# Redesigning a nanobody against an alphaproteobacterial acyltransferase

The target was an acyltransferase from Alphaproteobacteria, possibly a single domain of it.

Target sequence: MRGKLLFFLGAFANGSGSKIVFGRGLRMINSKALKLGERVNFGVMARLECYGQNDAPETLISIGSGTSFGDYCHIGSTTGVKIGRNVLGGSNILIVDHNHGSPSSDLKNKISLEPRNRPLSSKGPITINDNVWIGDNCVILSGVEIGEGAIIAANSVVTSDVAPFELFIKR

Starting nanobody, numbered sequentially along the chain: QVQLQESGGGLVQPGGSLRLSCAASGDVSSINVMGWYRQSPGKQRELVATIIIARGINHVYSVKGRFTISRENAKNAWYLQMNSLKPEDTGVYYCHALDKGNELSWGQGTQVTVSS

Co-folded model of the target and the binder:
Amino acid sequence: MRGKLLFFLGAFANGSGSKIVFGRGLRMINSKALKLGERVNFGVMARLECYGQNDAPETLISIGSGTSFGDYCHIGSTTGVKIGRNVLGGSNILIVDHNHGSPSSDLKNKISLEPRNRPLSSKGPITINDNVWIGDNCVILSGVEIGEGAIIAANSVVTSDVAPFELFIKR
Amino acid sequence: QVQLQESGGGLVQPGGSLRLSCAASGDVSSINVMGWYRQSPGKQRELVATIIIARGINHVYSVKGRFTISRENAKNAWYLQMNSLKPEDTGVYYCHALDKGNELSWGQGTQVTVSS
Repeated sequence: MRGKLLFFLGAFANGSGSKIVFGRGLRMINSKALKLGERVNFGVMARLECYGQNDAPETLISIGSGTSFGDYCHIGSTTGVKIGRNVLGGSNILIVDHNHGSPSSDLKNKISLEPRNRPLSSKGPITINDNVWIGDNCVILSGVEIGEGAIIAANSVVTSDVAPFELFIKR
Repeated sequence: QVQLQESGGGLVQPGGSLRLSCAASGDVSSINVMGWYRQSPGKQRELVATIIIARGINHVYSVKGRFTISRENAKNAWYLQMNSLKPEDTGVYYCHALDKGNELSWGQGTQVTVSS
């Protein structure tokens, strides 16, 4: 119920070609920080989670018109995830701009924390430009910019920028 | 596991057309990306056009509107139709395929020369 209600509100501006579709089991956190274009589609069990510290109106996840992802895709944002227009994603894709703590930046005293109890950290926002294709089971991590038209092969882990129109394969 | 062979390159005058062919053999049922790159002298390879199979649907993309990629499943082949050719289109054209196991295959390349 809650996921379907929210995405139809985003589609009211246009009577044709504006449909936003999510499969069953959609999970959203802080949907006020989520901006969706027209004709955005996700499969089942999508997770769009905005981890803003305040109720600021700032957008933490934006997804451009025509962008489509398969099943079990998860986007989590603390600093910003911008996905362009007509991005094509497979299933089981993880796009997260954060993790629980970095041991290298907070030496002895905080390393004793279990990983799940460390504060979230980020190398910066993620930008996925227009017309990018992302294969199944890809992971895209903080601070990455993926150039327009790039192709990210299935099962890749993207930890650094990808040039426009690059065919990227990294496990 | 996939072998690719290009054909159809050659010399053409500006404004002309060429149709490149890529024939695939081997385990072609596992291909989920197929397409064309080109390399002009002194430049890196660049994407020209691609077909991506995702969730059972063919998704077609071409960088230039003058170029059209198409696929012929029954013959395990895909094609690049190049119209209104310009001298800047001169280069070596490579077909490529990426399979579900992320094995990347390239053809040997076919020369396209556009000059008067």

Every structure and outcome here is a prediction, and none rests on a binding measurement.

## Design 1: A54E

The binder's A54, in CDR2, rested against the target's L88. Swapping it for glutamate was predicted to stabilize the complex greatly, and this design became the parent sequence.

E54 kept the L88 contact and added a hydrogen bond to the target's W133, whose indole NH is a natural partner for a carboxylate. That bond probably outweighed both the like charge of the target's nearby D136 and a lost contact between binder N102 and target I169.

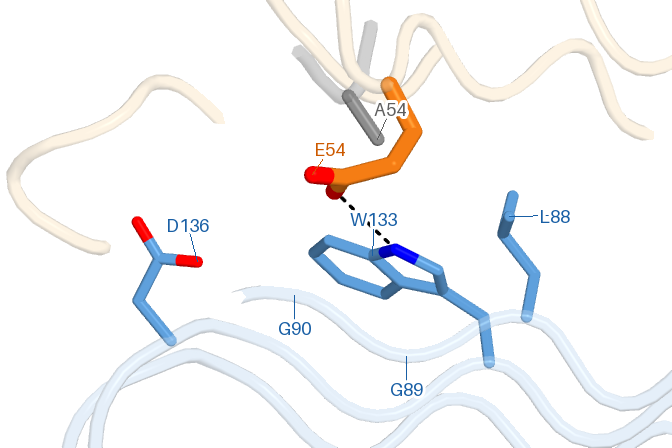
A54E beside target L88, W133 and D136, with the old side chain in gray, the new one in orange and target residues in blue. Each close-up shows one of several predicted models, with close polar atoms joined by dashes; the description keeps to bonds found in a majority of the models.

## Design 2: T50S and N102D

In the parent, binder T50 (CDR2) lay against target I151, and binder N102 (CDR3) hydrogen-bonded to the backbone of target A154. With both swapped, the nanobody was expected to be a much weaker binder, so neither swap was kept.

S50, a methyl group shorter, only grazed I151. D102 still touched A154 but lost the hydrogen bond, perhaps because aspartate cannot donate one as an amide can. Either loss could have mattered, and new contacts from binder Y37 and W106 to target L167 did not compensate.

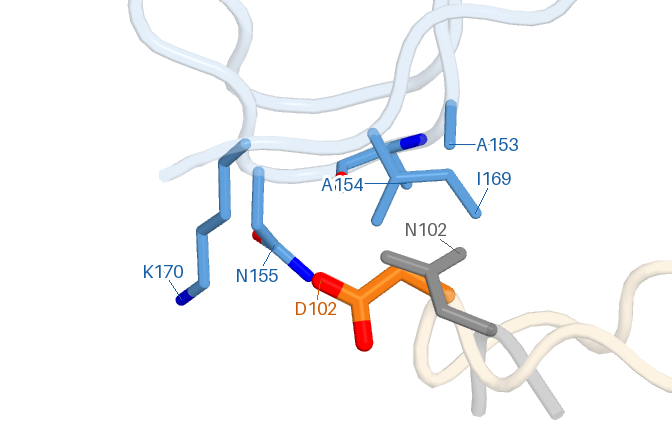
N102D with target A153, A154, N155 and I169.

## Design 3: E54M and L104Y

These swaps replaced binder E54, which touched target L88 and bonded to W133, and binder L104 in CDR3, which sat against target L167 and I169. The pair was predicted to destabilize the complex severely and was dropped.

M54 spread over the target's L88, G89 and G90 without the W133 bond, while Y104 reached only I169. Binder Y61 also left target F165. Those losses apparently outweighed new bonds from binder G101 and E103 to target R171, though the blame could not be divided between the swaps.

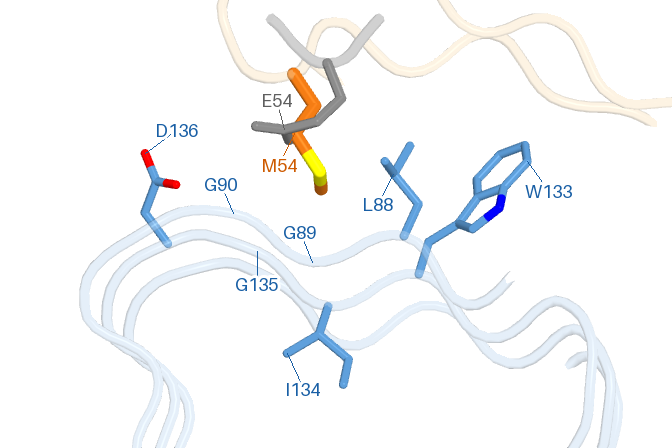
E54M among target L88, G89, G90, W133 and D136.

## Design 4: L104F

Here the binder's L104, which spanned target L167 and I169, was changed on its own. A far weaker binder was expected, and the parent stood.

Like the tyrosine, F104 held I169 but not L167, and binder Y61 again lost target F165, although binder H96 now reached L167. A rigid ring probably fitted this spot poorly, despite being hydrophobic like its neighbours.

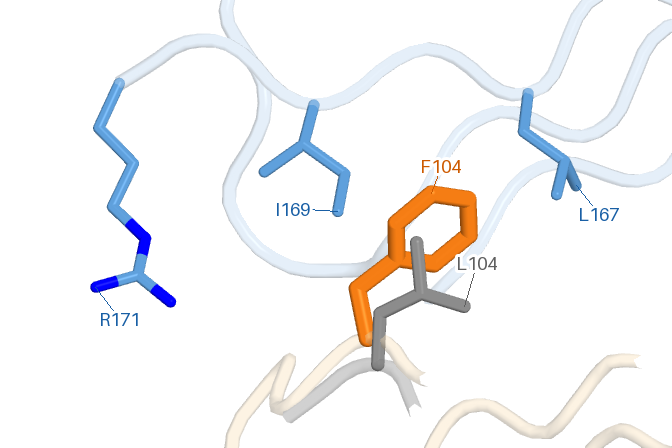
L104F next to target L167, I169 and R171.

## Design 5: V33L and E54L

The binder's V33, in CDR1, leaned on target W133, the same residue to which binder E54 hydrogen-bonded. Putting leucine at both positions was predicted to destabilize the complex markedly, leaving the parent unchanged.

L33 contacted target I151 instead of W133, and L54 lay along target L88, G89 and G90. Binder N102 regained target I169, but neither swapped position engaged W133 any longer, which may explain the result.

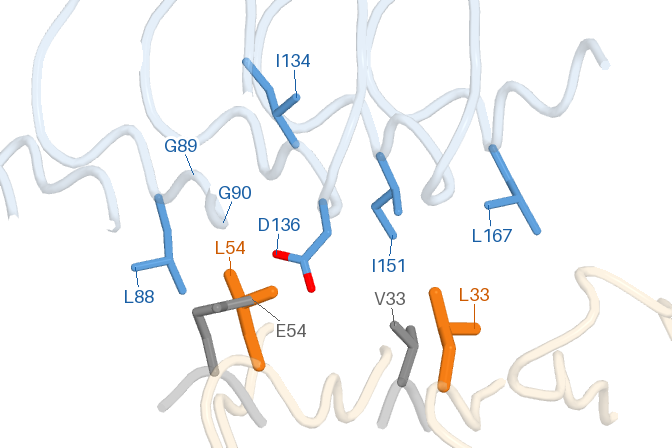
E54L and V33L with target L88, G89, G90, I151 and L167.

## Design 6: N102S

Binder N102, hydrogen-bonded to the backbone of target A154, was shortened to serine. This single swap was expected to give a much weaker binder and was not retained.

The contacts explained little. S102 kept a bond to A154 and added one from its own backbone to target R171; the visible cost was that binder L104 lost target L167. Possibly the shorter side chain could reach A154 only by shifting CDR3.

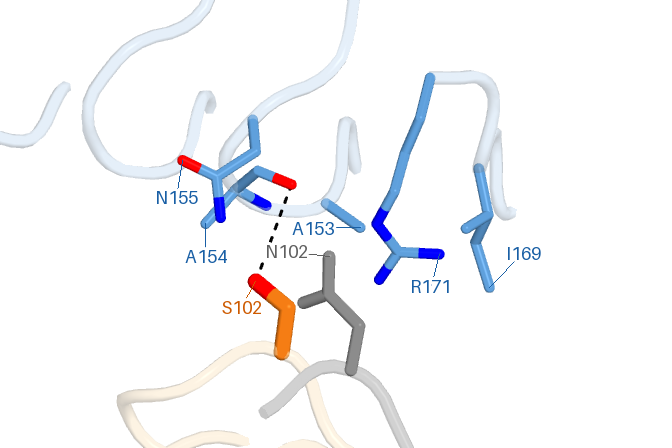
N102S near target A154, I169 and R171.

## Design 7: N32Y

The binder's N32, in CDR1, only brushed target W133. Tyrosine in its place was predicted to destabilize the complex, so asparagine stayed.

Y32 settled against W133 and hydrogen-bonded to the backbone of target A154, but binder E54 lost its own bond to W133. The new ring seems to have gained its contacts at the expense of a more valuable one.

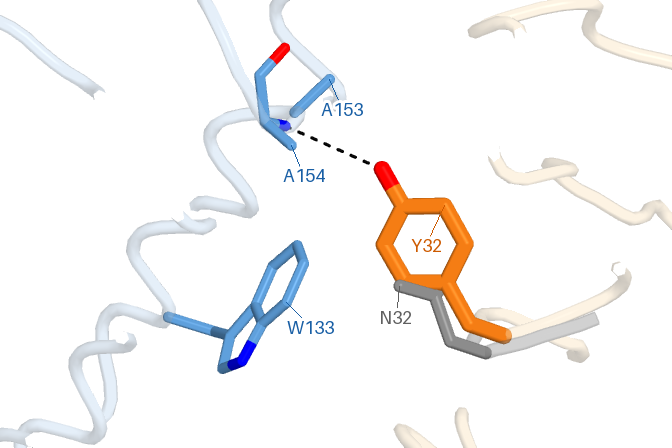
N32Y with target W133, A153 and A154.

## Design 8: V33L and L104Q

Binder V33 touched target W133, and binder L104 touched target L167 and I169. The design carrying both swaps was expected to be a stronger binder and became the new parent sequence.

L33 now bridged W133 and target I151, plausibly thanks to its extra carbon. Q104 kept both of leucine's partners, suggesting that a flexible, neutral chain could fit where rings had not. Binder N102 also regained target I169. Neither swap could be credited alone, but V33L was evidently tolerable, which cast suspicion on E54L in design 5.

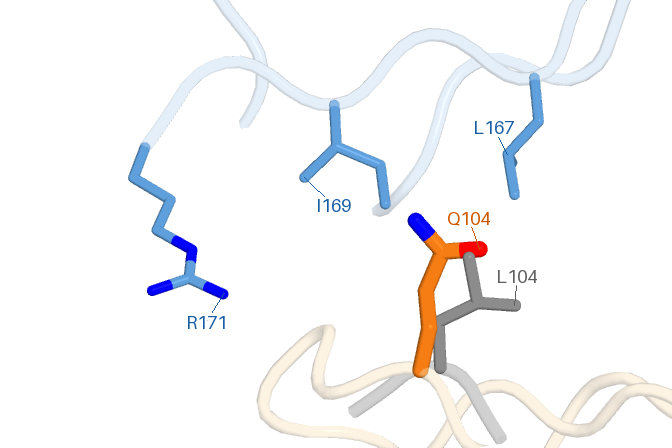
L104Q beside target L167, I169 and R171.

## Design 9: E54F and Q104E

In the new parent, binder E54 touched target L88 and G90 and bonded to W133, while binder Q104 lay against target L167 and I169. A large destabilization of the complex was predicted for these swaps, and both were discarded.

F54 contacted only the target's G89 and G90, and E104 only I169. Binder I52 gained target I151, but binder L33 left W133, and binder R55 lost its bond to target S68 and its contact with G70. The ring may have crowded CDR2, and a charge may have suited the hydrophobic patch at 104 poorly; the two effects were not separated.

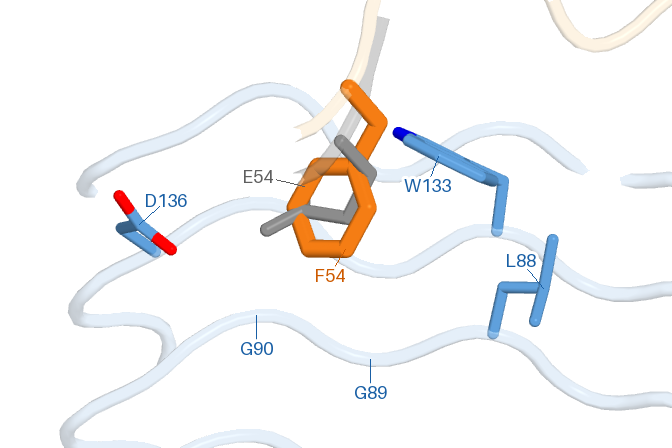
E54F among target L88, G89, G90, W133 and D136.

## Design 10: E54G and N58M

Both swaps fell in the binder's CDR2, where E54 engaged target L88, G90 and W133, and N58 had no lasting contact with the target. Together they were predicted to stabilize the complex, and this design took over as the parent sequence.

The nanobody shifted its pose. G54 merely skimmed W133, while M58 nestled against the target's L88, N131 and W133. Binder V60 gained target G149 and F165, and binder I52 gained I151. In exchange, binder L33, H59 and Y61 gave up W133, L88 and N131, respectively.

Methionine probably supplied a hydrophobic anchor that made the glutamate's bond dispensable. Glycine may have helped by freeing the loop and removing a negative charge near target D136.

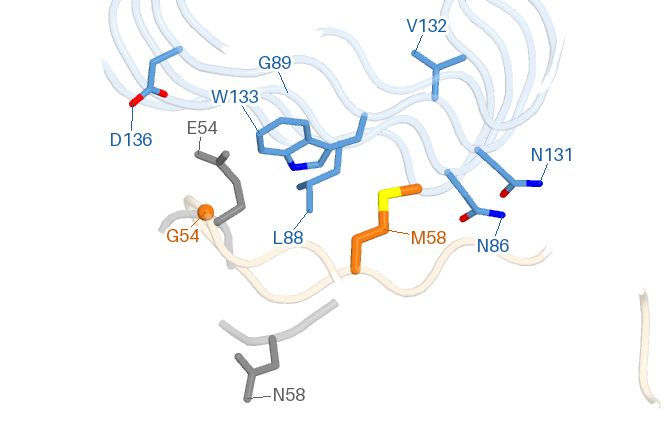
E54G and N58M with target L88, N131, W133 and D136.

## Design 11: M58K

The binder's M58, seated against target L88, N131 and W133, was swapped for lysine. The result was expected to be a far weaker binder, and methionine was retained.

K58 made no persistent contact. Binder V60 and S62 came away from the target, and binder H59 and Y61 resumed their earlier contacts. Lysine is similarly long and flexible, but its charge is costly to bury, so the newer pose probably depended on a nonpolar side chain here.

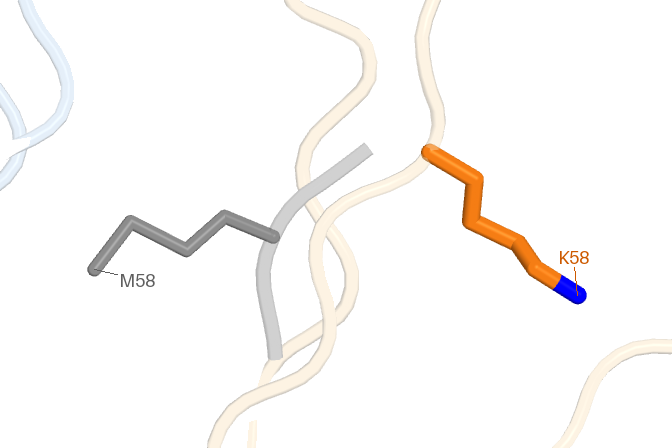
M58K, with the old binder overlaid on the new pose and no target residue close enough to be drawn.

## Design 12: G56I and L98Q

Both binder residues made only glancing contacts: G56 in CDR2 with target L88, and L98 in CDR3 with target A153, L167 and I169. Replacing them was predicted to destabilize the complex drastically, and the parent was kept.

No reliable binding arrangement emerged, so there were no new contacts to interpret. The loop may have needed glycine's backbone freedom, or the hydrophobic patch may have disfavored a polar residue at 98.

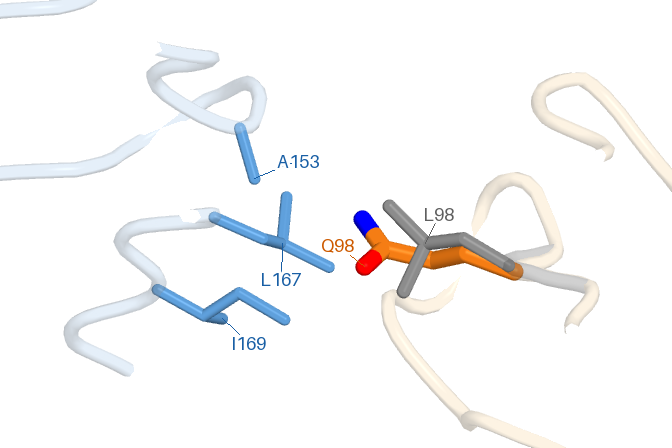
L98Q, overlaid on the earlier design's pose, near target A153, L167 and I169.

## Design 13: L33W and R55H

Binder L33 rested on target I151. Binder R55, in CDR2, hydrogen-bonded to the side chain of target S68 and the backbones of S68 and G89, while lying along F69, G70 and G90. This double swap was expected to yield a much weaker binder and went no further.

The nanobody again could not be placed with confidence. Histidine lacks arginine's reach and array of hydrogen-bond donors, and tryptophan may have been too bulky at 33, but both explanations remained conjecture.

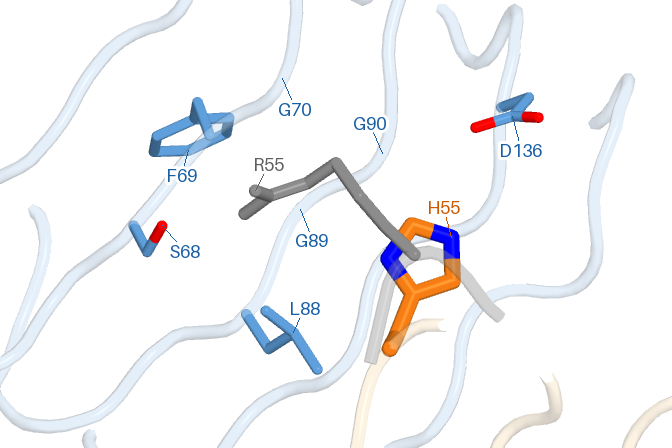
R55H with target S68, F69, G70, G89 and G90.

## Design 14: E103D

The binder's E103, in CDR3, had no consistent partner on the target. Shortening it to aspartate left the predicted stability of the complex essentially unchanged, and the parent kept its glutamate.

D103 found no partner either, as one might expect of a similar acid that probably faced solvent.

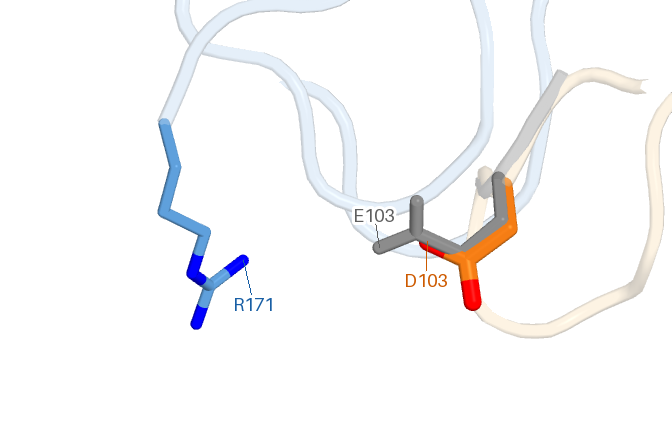
E103D near target R171.

## Design 15: M58Y and E103D

This design changed binder M58, which contacted target L88, N131 and W133, along with the unengaged binder E103. It was predicted to destabilize the complex substantially and was set aside.

Since E103D alone had made little difference, M58Y was the likely cause. Y58 touched N131 and W133 and bonded to the N131 backbone, but it lost L88 and the pose moved. Binder R55 gave up its hydrogen bond to the target's S68 side chain and its contacts with F69 and G70, forming a salt bridge with D136 instead. Neither that bridge nor a bond from binder G101 to target R171 appeared to repay the displacement.

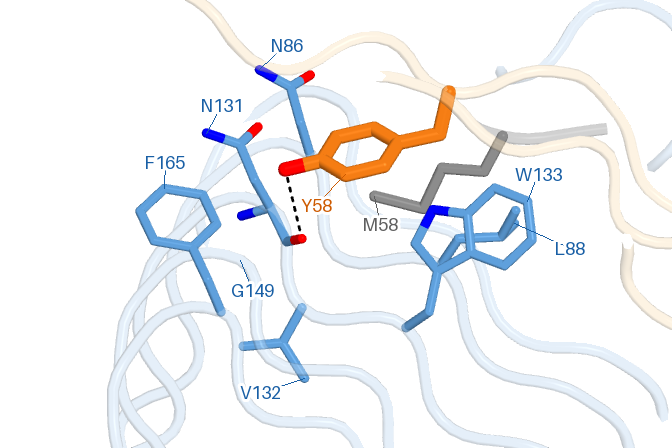
M58Y among target L88, N131, W133 and F165.

## Design 16: R55L

Binder R55, with its hydrogen bonds to target S68 and G89 and its contacts along F69, G70 and G90, was now swapped alone. The leucine variant was expected to be a far weaker binder, so arginine remained.

L55 made no hydrogen bonds and came only into light contact with the target's F69, G70, L88 and G89. This glycine-rich surface exposes backbone, and it apparently needed a long hydrogen-bond donor more than a hydrophobic group.

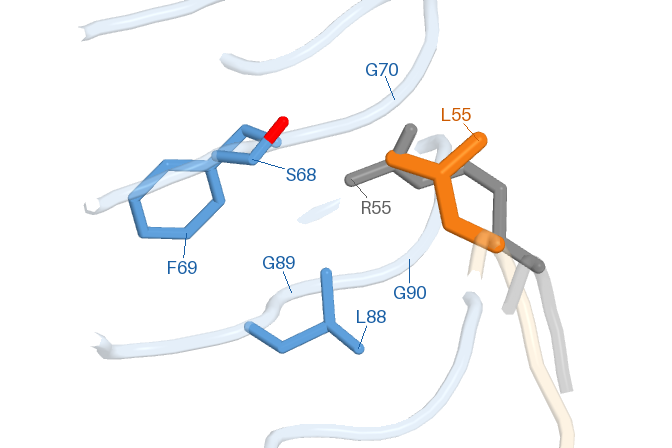
R55L beside target S68, F69, G70, L88, G89 and G90.

## Design 17: I52Y and N102M

Binder I52, in CDR2, sat against target W133 and I151, while binder N102 bonded to the backbone of target A154 and touched I169. A severe destabilization of the complex was predicted, and neither swap was adopted.

The modelled pose was too uncertain to read. Tyrosine may have overfilled the space at 52, and methionine's side chain could not replace the amide's hydrogen bond, but their separate effects were unknown.

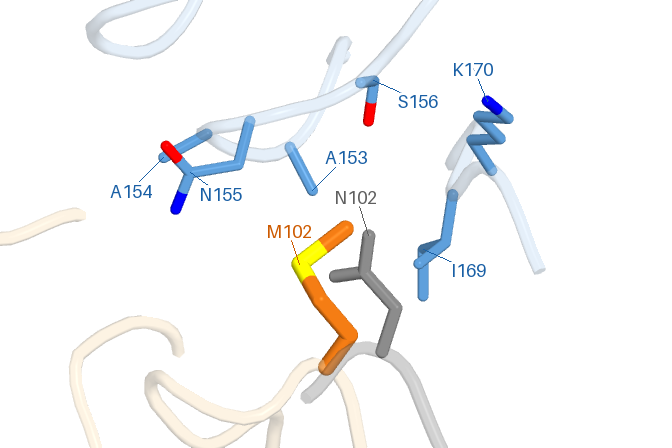
N102M with target A153, A154, N155 and I169.

## The final sequence and what the target favors

The best overall was design 10, which carried V33L, A54G, N58M and L104Q. It had a confidently modelled interface and was expected to be a much stronger binder than the starting nanobody.

Final sequence: QVQLQESGGGLVQPGGSLRLSCAASGDVSSINLMGWYRQSPGKQRELVATIIIGRGIMHVYSVKGRFTISRENAKNAWYLQMNSLKPEDTGVYYCHALDKGNEQSWGQGTQVTVSS

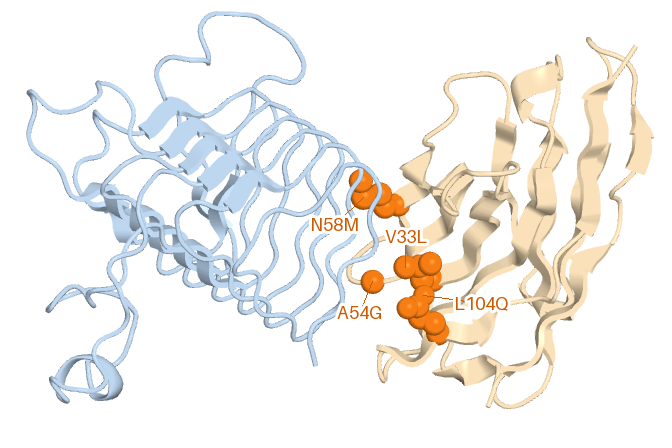
The whole final complex, with the target in pale blue, the binder in pale orange and side chains that differ from the start as orange spheres.

The predictions favored a binder anchored mainly through CDR2. Position 55 wanted arginine, bonding to target S68 and G89, and position 58 wanted a flexible, nonpolar methionine against target L88, N131 and W133. Position 54 did well with glutamate bonded to W133, or with glycine alongside M58. Every design with a large hydrophobic residue there fared badly, though each carried a second swap.

The binder's aliphatic L33 and I52 covered target I151, with I52 also reaching W133. Its framework contributed L47, V60 and S62 around target F165, and a salt bridge from K64 to target E148. In CDR3, the predictions favored asparagine at 102, bonded to the backbone of target A154, and a neutral, nonaromatic leucine or glutamine at 104, against target I169. Binder position 103 accepted either acid.

The predictions argued against lysine at binder position 58, leucine at 55, serine at 102, and aromatic rings at 32, 58 and 104. Rings at 33 and 52 were also suspect, although tested only in pairs. Extra hydrogen bonds or salt bridges did not improve predicted binding when they came at the cost of the contacts that already seated the loops.